# Fitting a nanobody to a bacterial ANTAR domain-containing protein

How can a binder grip a surface where greasy side chains, charges and exposed backbone lie side by side? Covering the greasy parts is favorable, but polar groups that lose their water need new partners. That was the problem posed by this site on a bacterial ANTAR domain-containing protein. All structures and binding outcomes here came from computation, not measurement.

The target: MPDQSTAGGNDTGPYFAELSKALMSDHDVTGTLQRICDLSLEVVPAAAFSAITVRRRRGRLETLAHTDEIALRCDELQYEFEEGPCIASALEDEPYLILSTSDDQRFPLWGPKVADLGVHSLISVQLSAAAIDPDRDPLGAINLYATKVDTFTEEDLQRLIVYGVHAGNALATSHLVTTLGEAVERRHEIGVAQGVLLQRYGLDQEQAFETLQRYSSHANVKLRDVAALVIEQGGLPASYKDVAQES

The starting nanobody: QVQLQESGGGLVQAGGSLRLSCTVSGRIYGGSVLGWFRQAAGKGREFVAAMGWVLGTTYHTDSVKGRFTISKDSAKNTMYLQMNSLKPEDTAVYYCAHIASGAQIEDLTGLPNWGQGTQVTVSS

In silico complex, binder last:
């Protein structure tokens, strides 16, 4: 293969500009992660499938983007066996190049099972914000899968490592990383609390939300804490004083 | 569905230049790679060059490196192959193809429909 250190024989400036634009085109977490996942196939076109493992609060790993159900299934097998290159890359600062899944001694439980699914080689690299904060834990991992042994080269791995740094930095410099788990949990709790109020008191969604806000304002506590109390009690607290005591 | 149409072929003297176009109908999403392939008389199709559609990363086979340049015009939804310093052995039908998710550049299994191609003939 030709020299791959120069994207298209062009100035690297336009490449980074296109990457930055593509990664900032969506404002939600899921859309951005899926875009990172999709574009990784342009970086390493030898890959058949791609998936992204994200590090959640308390260190739990979850696949939040994939280009094919086979890639998702391969990631799920890692979680079942508590073994795999995506887990290792997401938790440790070490990229993986697997030339044959059935033969790699590093993953003796996971490897043969993904080979049975038709996945025979793989590269995995971490999503890192190390350039911004070298002490920050890795954000997750990008995983590329192929249906034939010996598909990926060291050059492919290096290209994905560079991509992983840029994708990780773009994700880290957006508000998406800081709100990834908290925004989902907060919106879910508020929505569930609204549902409790709809069911118990016959309120519509707007009335339920306004009621939560009123309790939050009078008790001087966060809206989510009011929502949590509504969920726990199955209804509104008896007084604003009760909300403040529980906070 | 993506549809591809090649144009720009013709007859040219050795050492000359041609520019091929591949116009794309339909929407191209991120993660798409478009490629140029060629087929000389009596031979199989071979990879020439490819480009990641969004990021513009490019790949060339060794025999055309330095002579052929792949590029795009996103506003016109068109990929180009600029062929310079043409040699008689570059004579072939040139095809563009969309390399779908789950396919590899060097593996034609699962590629979408090929276009009709455009003939390039390089005379001595």
């Amino acid at each position: 293969m030709p020299d791959q250190s120069t994207a298209g024989g062009n100035d690297t400036g336009p490449y980074f500009a296109e990457l930055s634009k593509a990664l900032m085109s969506d404002h939600d977490v899921t859309g951005t992660l899926q875009r990172i996942c999709d574009l990784s196939l342009e970086v390493v076109p030898a890959a058949a499938f791609s998936a992204i493992t994200v590090r959640r609060r308390r260190g739990r790993l979850e696949t939040l983007a994939h280009t094919d159900e086979i890639a998702l299934r391969c990631d799920e097998l890692q979680y079942e066996f508590e073994e795999g290159p995506c887990i290792a890359s997401a938790l440790e600062d070490e990229p993986y190049l697997i030339l044959s899944t059935s033969d790699d001694q590093r993953f003796p439980l996971w490897g043969p099972k993904v080979a049975d699914l038709g996945v025979h080689s793989l590269i995995s690299v971490q999503l890192s914000a190390a350039a911004i904060d070298p002490d920050r834990d890795p954000l997750g991992a990008i995983n590329l899968y192929a249906t034939k042994v010996d598909t990926f080269t060291e050059e492919d791995l290096q290209r994905l490592i560079v991509y992983g740094v840029h994708a990780g930095n773009a994700l880290a410099t957006s508000h998406l990383v800081t709100t990834l788990g908290e925004a989902v949990e907060r919106r879910h709790e508020i929505g569930v609390a609204q549902g409790v109020l709809l069911q118990r008191y016959g309120l519509d969604q707007e009335q339920a939300f306004e009621t939560l806000q009123r309790y939050s304002s009078h008790a001087n506590v966060k809206l989510r804490d009011v929502a949590a109390l509504v969920i726990e009690q199955g209804g509104l607290p008896a007084s604003y004083k009760d909300v403040a005591q529980e906070s | 569905q993506v549809q591809l149409q090649e144009s720009g072929g013709g007859l040219v003297q050795a050492g000359g230049s041609l520019r091929l176009s591949c116009t794309v109908s339909g929407r191209i999403y991120g993660g798409s790679v478009l490629g140029w392939f060629r087929q000389a008389a009596g031979k199989g199709r071979e990879f020439v060059a490819a480009m990641g559609w969004v990021l513009g990363t490019t790949y060339h086979t060794d025999s055309v490196k330095g002579r052929f340049t792949i590029s795009k015009d996103s506003a016109k939804n068109t990929m180009y192959l600029q062929m310079n310093s043409l040699k008689p052995e570059d004579t072939a039908v040139y095809y563009c193809a969309h390399i779908a998710s789950g396919a590899q550049i060097e593996d034609l299994t699962g590629l979408p429909n090929w276009g009709q191609g455009t003939q390039v003939t390089v005379s001595s």

We number residues sequentially along each chain, without an antibody numbering scheme. At the start, backbone from the nanobody's CDR1 and CDR2 loops hydrogen-bonded to the target's helical Glu42, while CDR3 met a target loop around Pro45. Each change was made to the nanobody and compared with the working design, the best up to that point.

## Leucine 55 to phenylalanine

Leu55, in CDR2, rested against the target's Tyr15, Leu19, Leu39, Glu42 and Tyr163, and its backbone hydrogen-bonded to Glu42. Changing it to phenylalanine brought a large predicted loss. The design had no reliable placement on the target. Both residues are greasy, so the trouble was probably shape: a broad, rigid ring may not fit where a branched chain did.

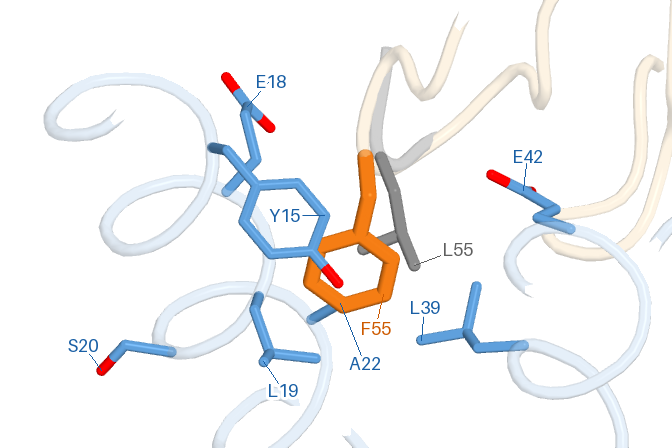
Leucine 55 to phenylalanine, overlaid on the earlier pose near target Tyr15, Leu19, Leu39 and Glu42, with the old side chain gray, the new one orange and target residues blue. Throughout, dashed lines are the polar contacts of just the one model drawn; some don't hold up in repeat predictions, and the text doesn't count them.

## Serine 101 to aspartate

Ser101, in CDR3, grazed the target's Leu41 and Ala48. With aspartate there, predicted binding was weaker, and the pose became uncertain. A charge may have been unwelcome beside those nonpolar neighbors, especially with the target's acidic Asp38 nearby.

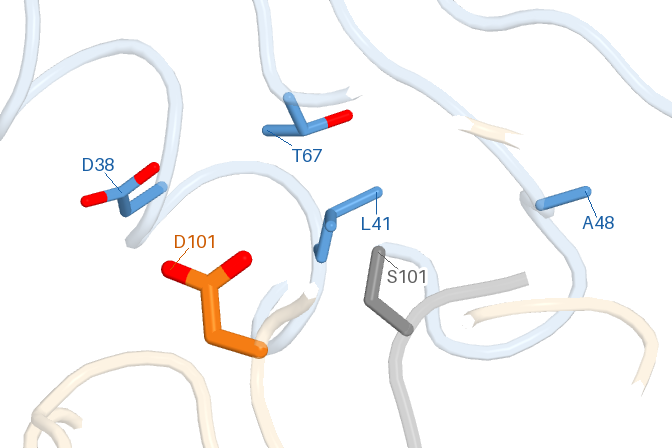
Serine 101 to aspartate, overlaid on the earlier pose near target Asp38, Leu41 and Ala48.

## Tyrosine 59 to glycine

Tyr59, in CDR2, hydrogen-bonded to the target backbone at Glu42 and Val43 and leaned on Pro45 and Arg159. The glycine design was predicted to bind far more weakly. No dependable pose emerged, likely because the change removed both a packing ring and a hydrogen-bonding hydroxyl.

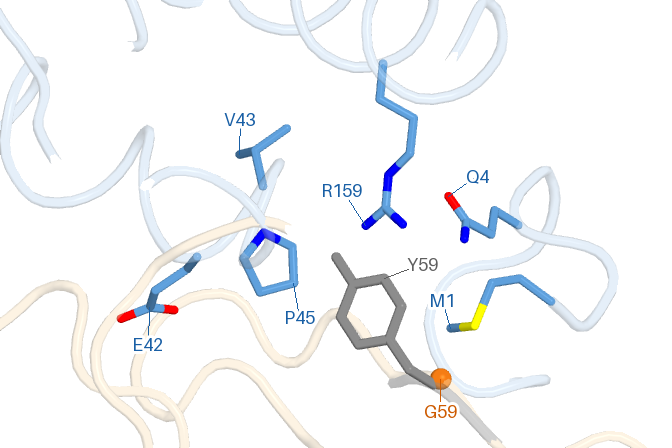
Tyrosine 59 to glycine, overlaid on the earlier pose near target Glu42, Val43, Pro45 and Arg159.

## Glycine 52 to lysine

Gly52, in CDR2, only brushed the target's Glu42. Lysine in its place was expected to hurt badly, and the design found no convincing pose. Opposite charges attract, but there may have been no room for a side chain beside the backbone that held Glu42.

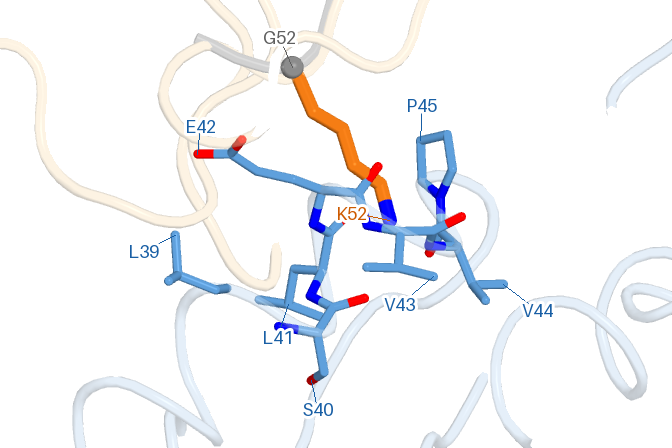
Glycine 52 to lysine, overlaid on the earlier pose near target Leu41, Glu42 and Val43.

## Alanine 100 to leucine

Ala100, in CDR3, made no lasting contact with the target. Leucine gave a predicted gain and entered the working design. It made no lasting contact either. The pose shifted, and the nanobody lost Val54's packing against target Glu42 and Asp107's salt bridge to target Lys148. These contacts did not explain the gain.

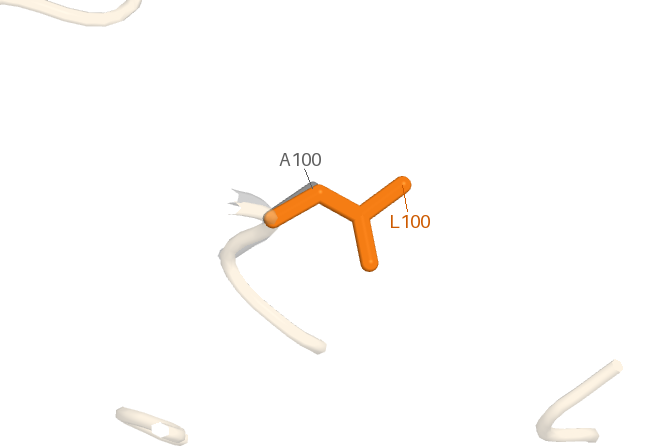
Alanine 100 to leucine, with no target residue close enough to draw.

## Threonine 57 to isoleucine

Thr57, in CDR2, lay against the target's Tyr15 and hydrogen-bonded to the backbone of Glu42. The isoleucine design was predicted to bind more tightly, so we carried it forward. Ile57 gave up the hydrogen bond but packed against both Tyr15 and Val43, while the nanobody's Tyr59 reached target Gln4. Covering this greasy patch was apparently worth more than the hydroxyl.

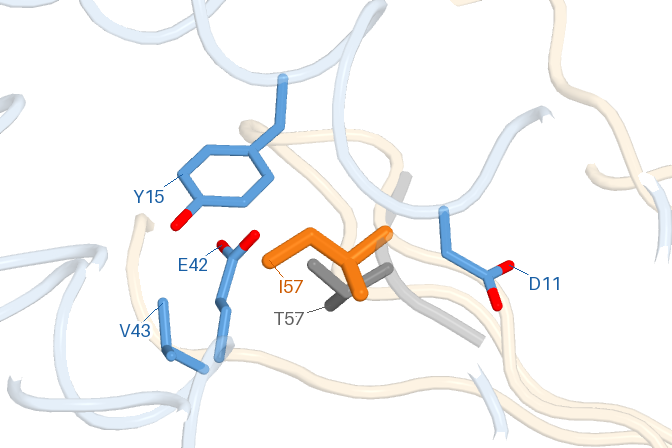
Threonine 57 to isoleucine, near target Tyr15, Glu42 and Val43.

## Serine 32 to threonine

Ser32, in CDR1, made only glancing contact with the target's Glu42. Predicted binding was stronger with threonine, which joined Leu100 and Ile57 in the working design. Its own contact stayed marginal, but the nanobody's Gln104 now packed against target Lys148. The branched side chain may have acted indirectly, by steadying the loops.

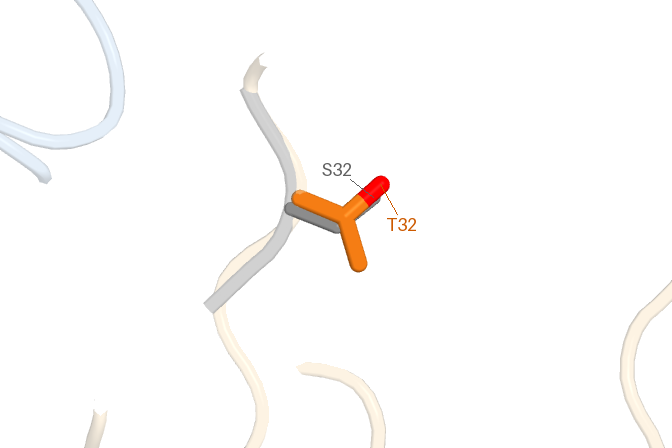
Serine 32 to threonine, with no target residue close enough to draw.

## Glycine 102 to proline

Gly102, in CDR3, formed backbone-to-backbone hydrogen bonds with the target's Pro45 and Ala47. A large predicted loss followed the change to proline. Pro102 packed against target Ala46, and the nanobody's Val33 met Glu42, but those hydrogen bonds vanished, as did the Gln104 contact with Lys148. Proline lacks an amide hydrogen and restricts the backbone, which probably spoiled the pairing.

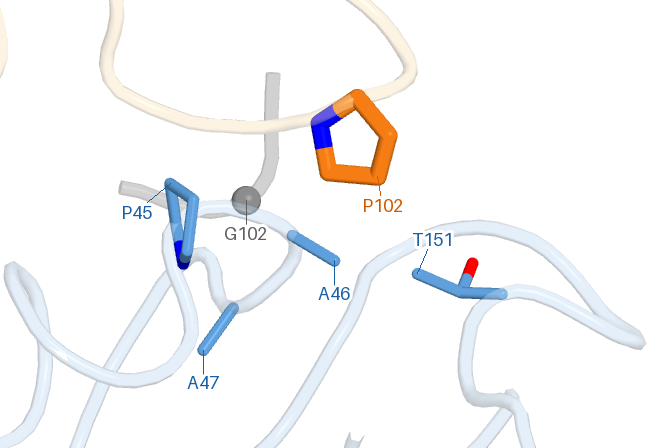
Glycine 102 to proline, with the old binder overlaid on the new pose near target Pro45, Ala46 and Ala47.

## Leucine 100 to alanine

By now, Leu100 skimmed the target's Pro45. Restoring alanine left predicted binding essentially unchanged, and the working design kept leucine. Ala100 again had no persistent contact. Whatever leucine had contributed earlier seemed dispensable once Ile57 and Thr32 were present.

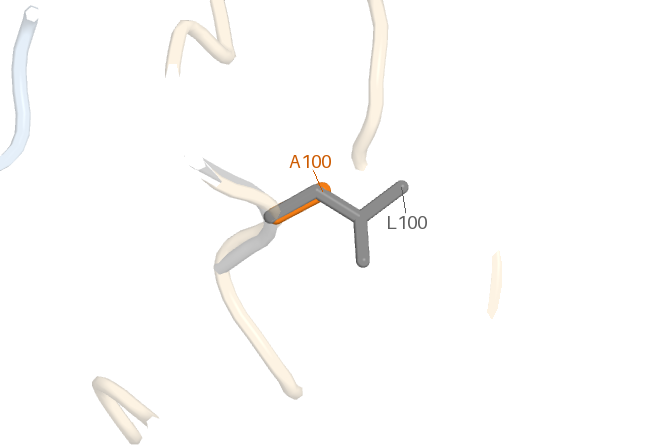
Leucine 100 to alanine, with no target residue close enough to draw.

## Alanine 103 to serine

Ala103, in CDR3, just reached the target's Pro45. Serine was expected to hurt binding. It brushed Pro45 and Ala46, and the nanobody's Ile105 settled against Pro45, but Gln104 parted from Lys148. Even this small addition may have disturbed the loop.

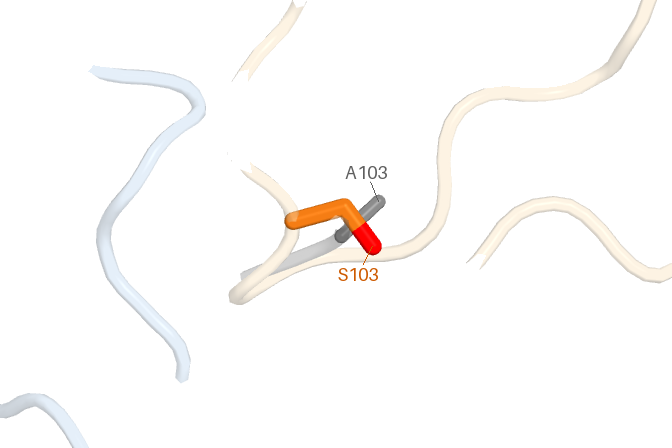
Alanine 103 to serine, with no target residue close enough to draw.

## Aspartate 107 to tyrosine

Asp107, in CDR3, retained only a faint contact with the target's Lys148. The tyrosine design was predicted to bind more weakly. The ring found no stable partner, Gly102 lost its hydrogen bond to target Pro45, and Gln104 left Lys148. The aspartate may have helped position the loop near that positive charge.

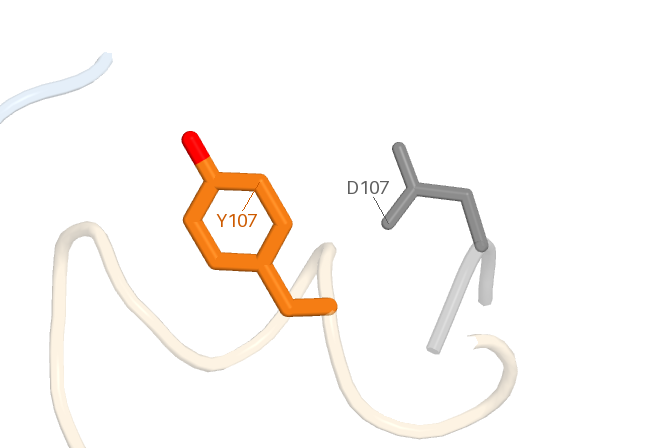
Aspartate 107 to tyrosine, with the old binder overlaid on the new pose and no target residue close enough to draw.

## Glutamate 106 to methionine

Glu106, in CDR3, had no consistent partner on the target. Methionine produced a predicted loss and found no partner either. Asp107 regained its salt bridge to target Lys148, while Gln104 lost its packing there. The effect was presumably indirect, through the loop's shape or charge.

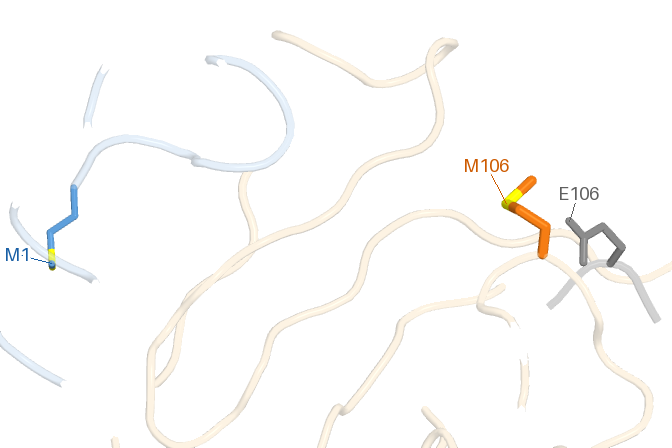
Glutamate 106 to methionine, near target Met1.

## Leucine 100 to phenylalanine

Leu100 still lightly touched the target's Pro45. When it became phenylalanine, predicted binding weakened. The ring made no sustained target contact. Since alanine and leucine were both tolerated, aromatic bulk may have crowded the nanobody's own loop.

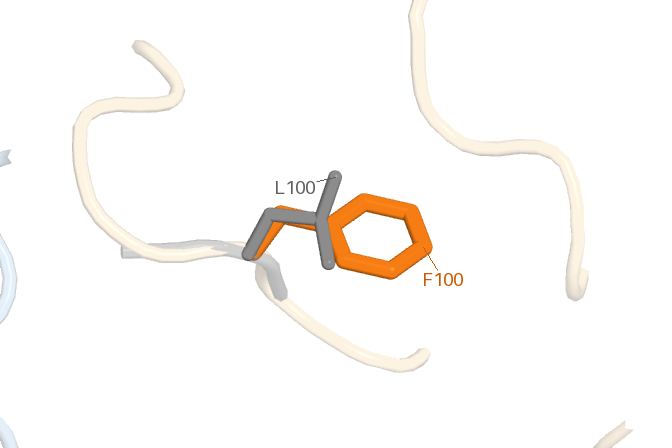
Leucine 100 to phenylalanine, with no target residue close enough to draw.

## Glycine 52 to glutamine

Gly52 sat at the fringe of the target's Glu42. With glutamine, predicted binding was far weaker, and no trustworthy pose remained. A neutral side chain had now fared like the charged lysine, pointing to limited space or a backbone shape that needs glycine.

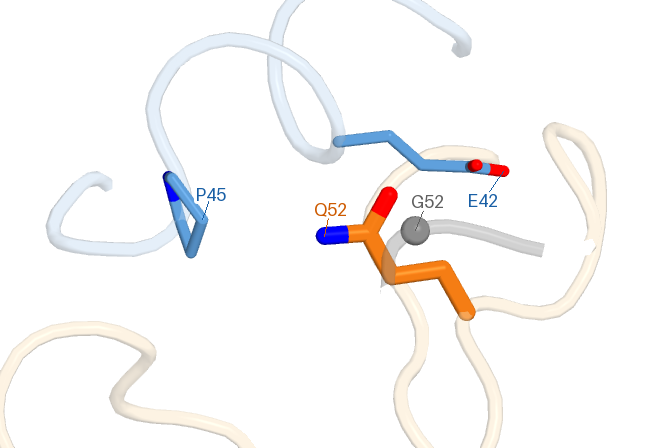
Glycine 52 to glutamine, near target Glu42 and Pro45.

## Alanine 103 to tryptophan

Ala103 offered only its slight contact with the target's Pro45. Tryptophan led to a predicted loss. Despite its size, it merely grazed Pro45 and Ala46. The pose shifted, and Asp107's salt bridge replaced Gln104's packing at Lys148. As with serine, going beyond alanine seemed to unsettle the loop without adding useful contact.

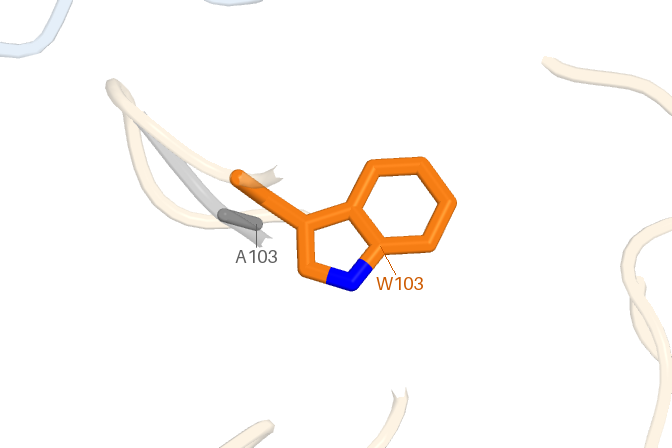
Alanine 103 to tryptophan, with no target residue close enough to draw.

## What this target wants from a binder

The best design combined serine 32 to threonine, threonine 57 to isoleucine and alanine 100 to leucine. It was predicted to bind far more tightly than the starting nanobody, with a confidently modelled interface.

Its sequence: QVQLQESGGGLVQAGGSLRLSCTVSGRIYGGTVLGWFRQAAGKGREFVAAMGWVLGITYHTDSVKGRFTISKDSAKNTMYLQMNSLKPEDTAVYYCAHILSGAQIEDLTGLPNWGQGTQVTVSS

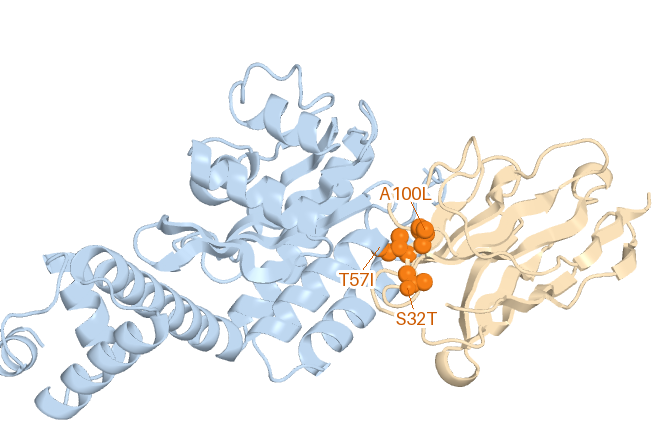
The final complex, with the target pale blue, the nanobody pale orange and side chains that differ from the start as orange spheres.

The predictions favored holding the target's Glu42 with the nanobody backbone at Gly31, Trp53, Val54 and Leu55. Around that anchor, they favored branched, greasy side chains: Leu55 against target Tyr15, Leu19 and Leu39, and Ile57 against Tyr15 and Val43. Tyr59 supplied both packing and hydrogen bonds to the target backbone.

In CDR3, they favored a small, uncharged Ser101 against target Leu41 and Ala48, Gly102 paired with the backbone of Pro45 and Ala47, and alanine at 103. Gln104's packing on target Lys148 appeared with one gain and vanished in several losses, whereas restoring the salt bridge there was never enough. Thr32, Glu106 and Asp107 were preferred despite little direct contact, and position 100 accepted leucine or alanine.

Above all, the predictions argued against long side chains at nanobody position 52, an aromatic ring at 55, losing the tyrosine at 59 and proline at 102. They also disfavored a negative charge at 101 and aromatic bulk at 100, 103 or 107.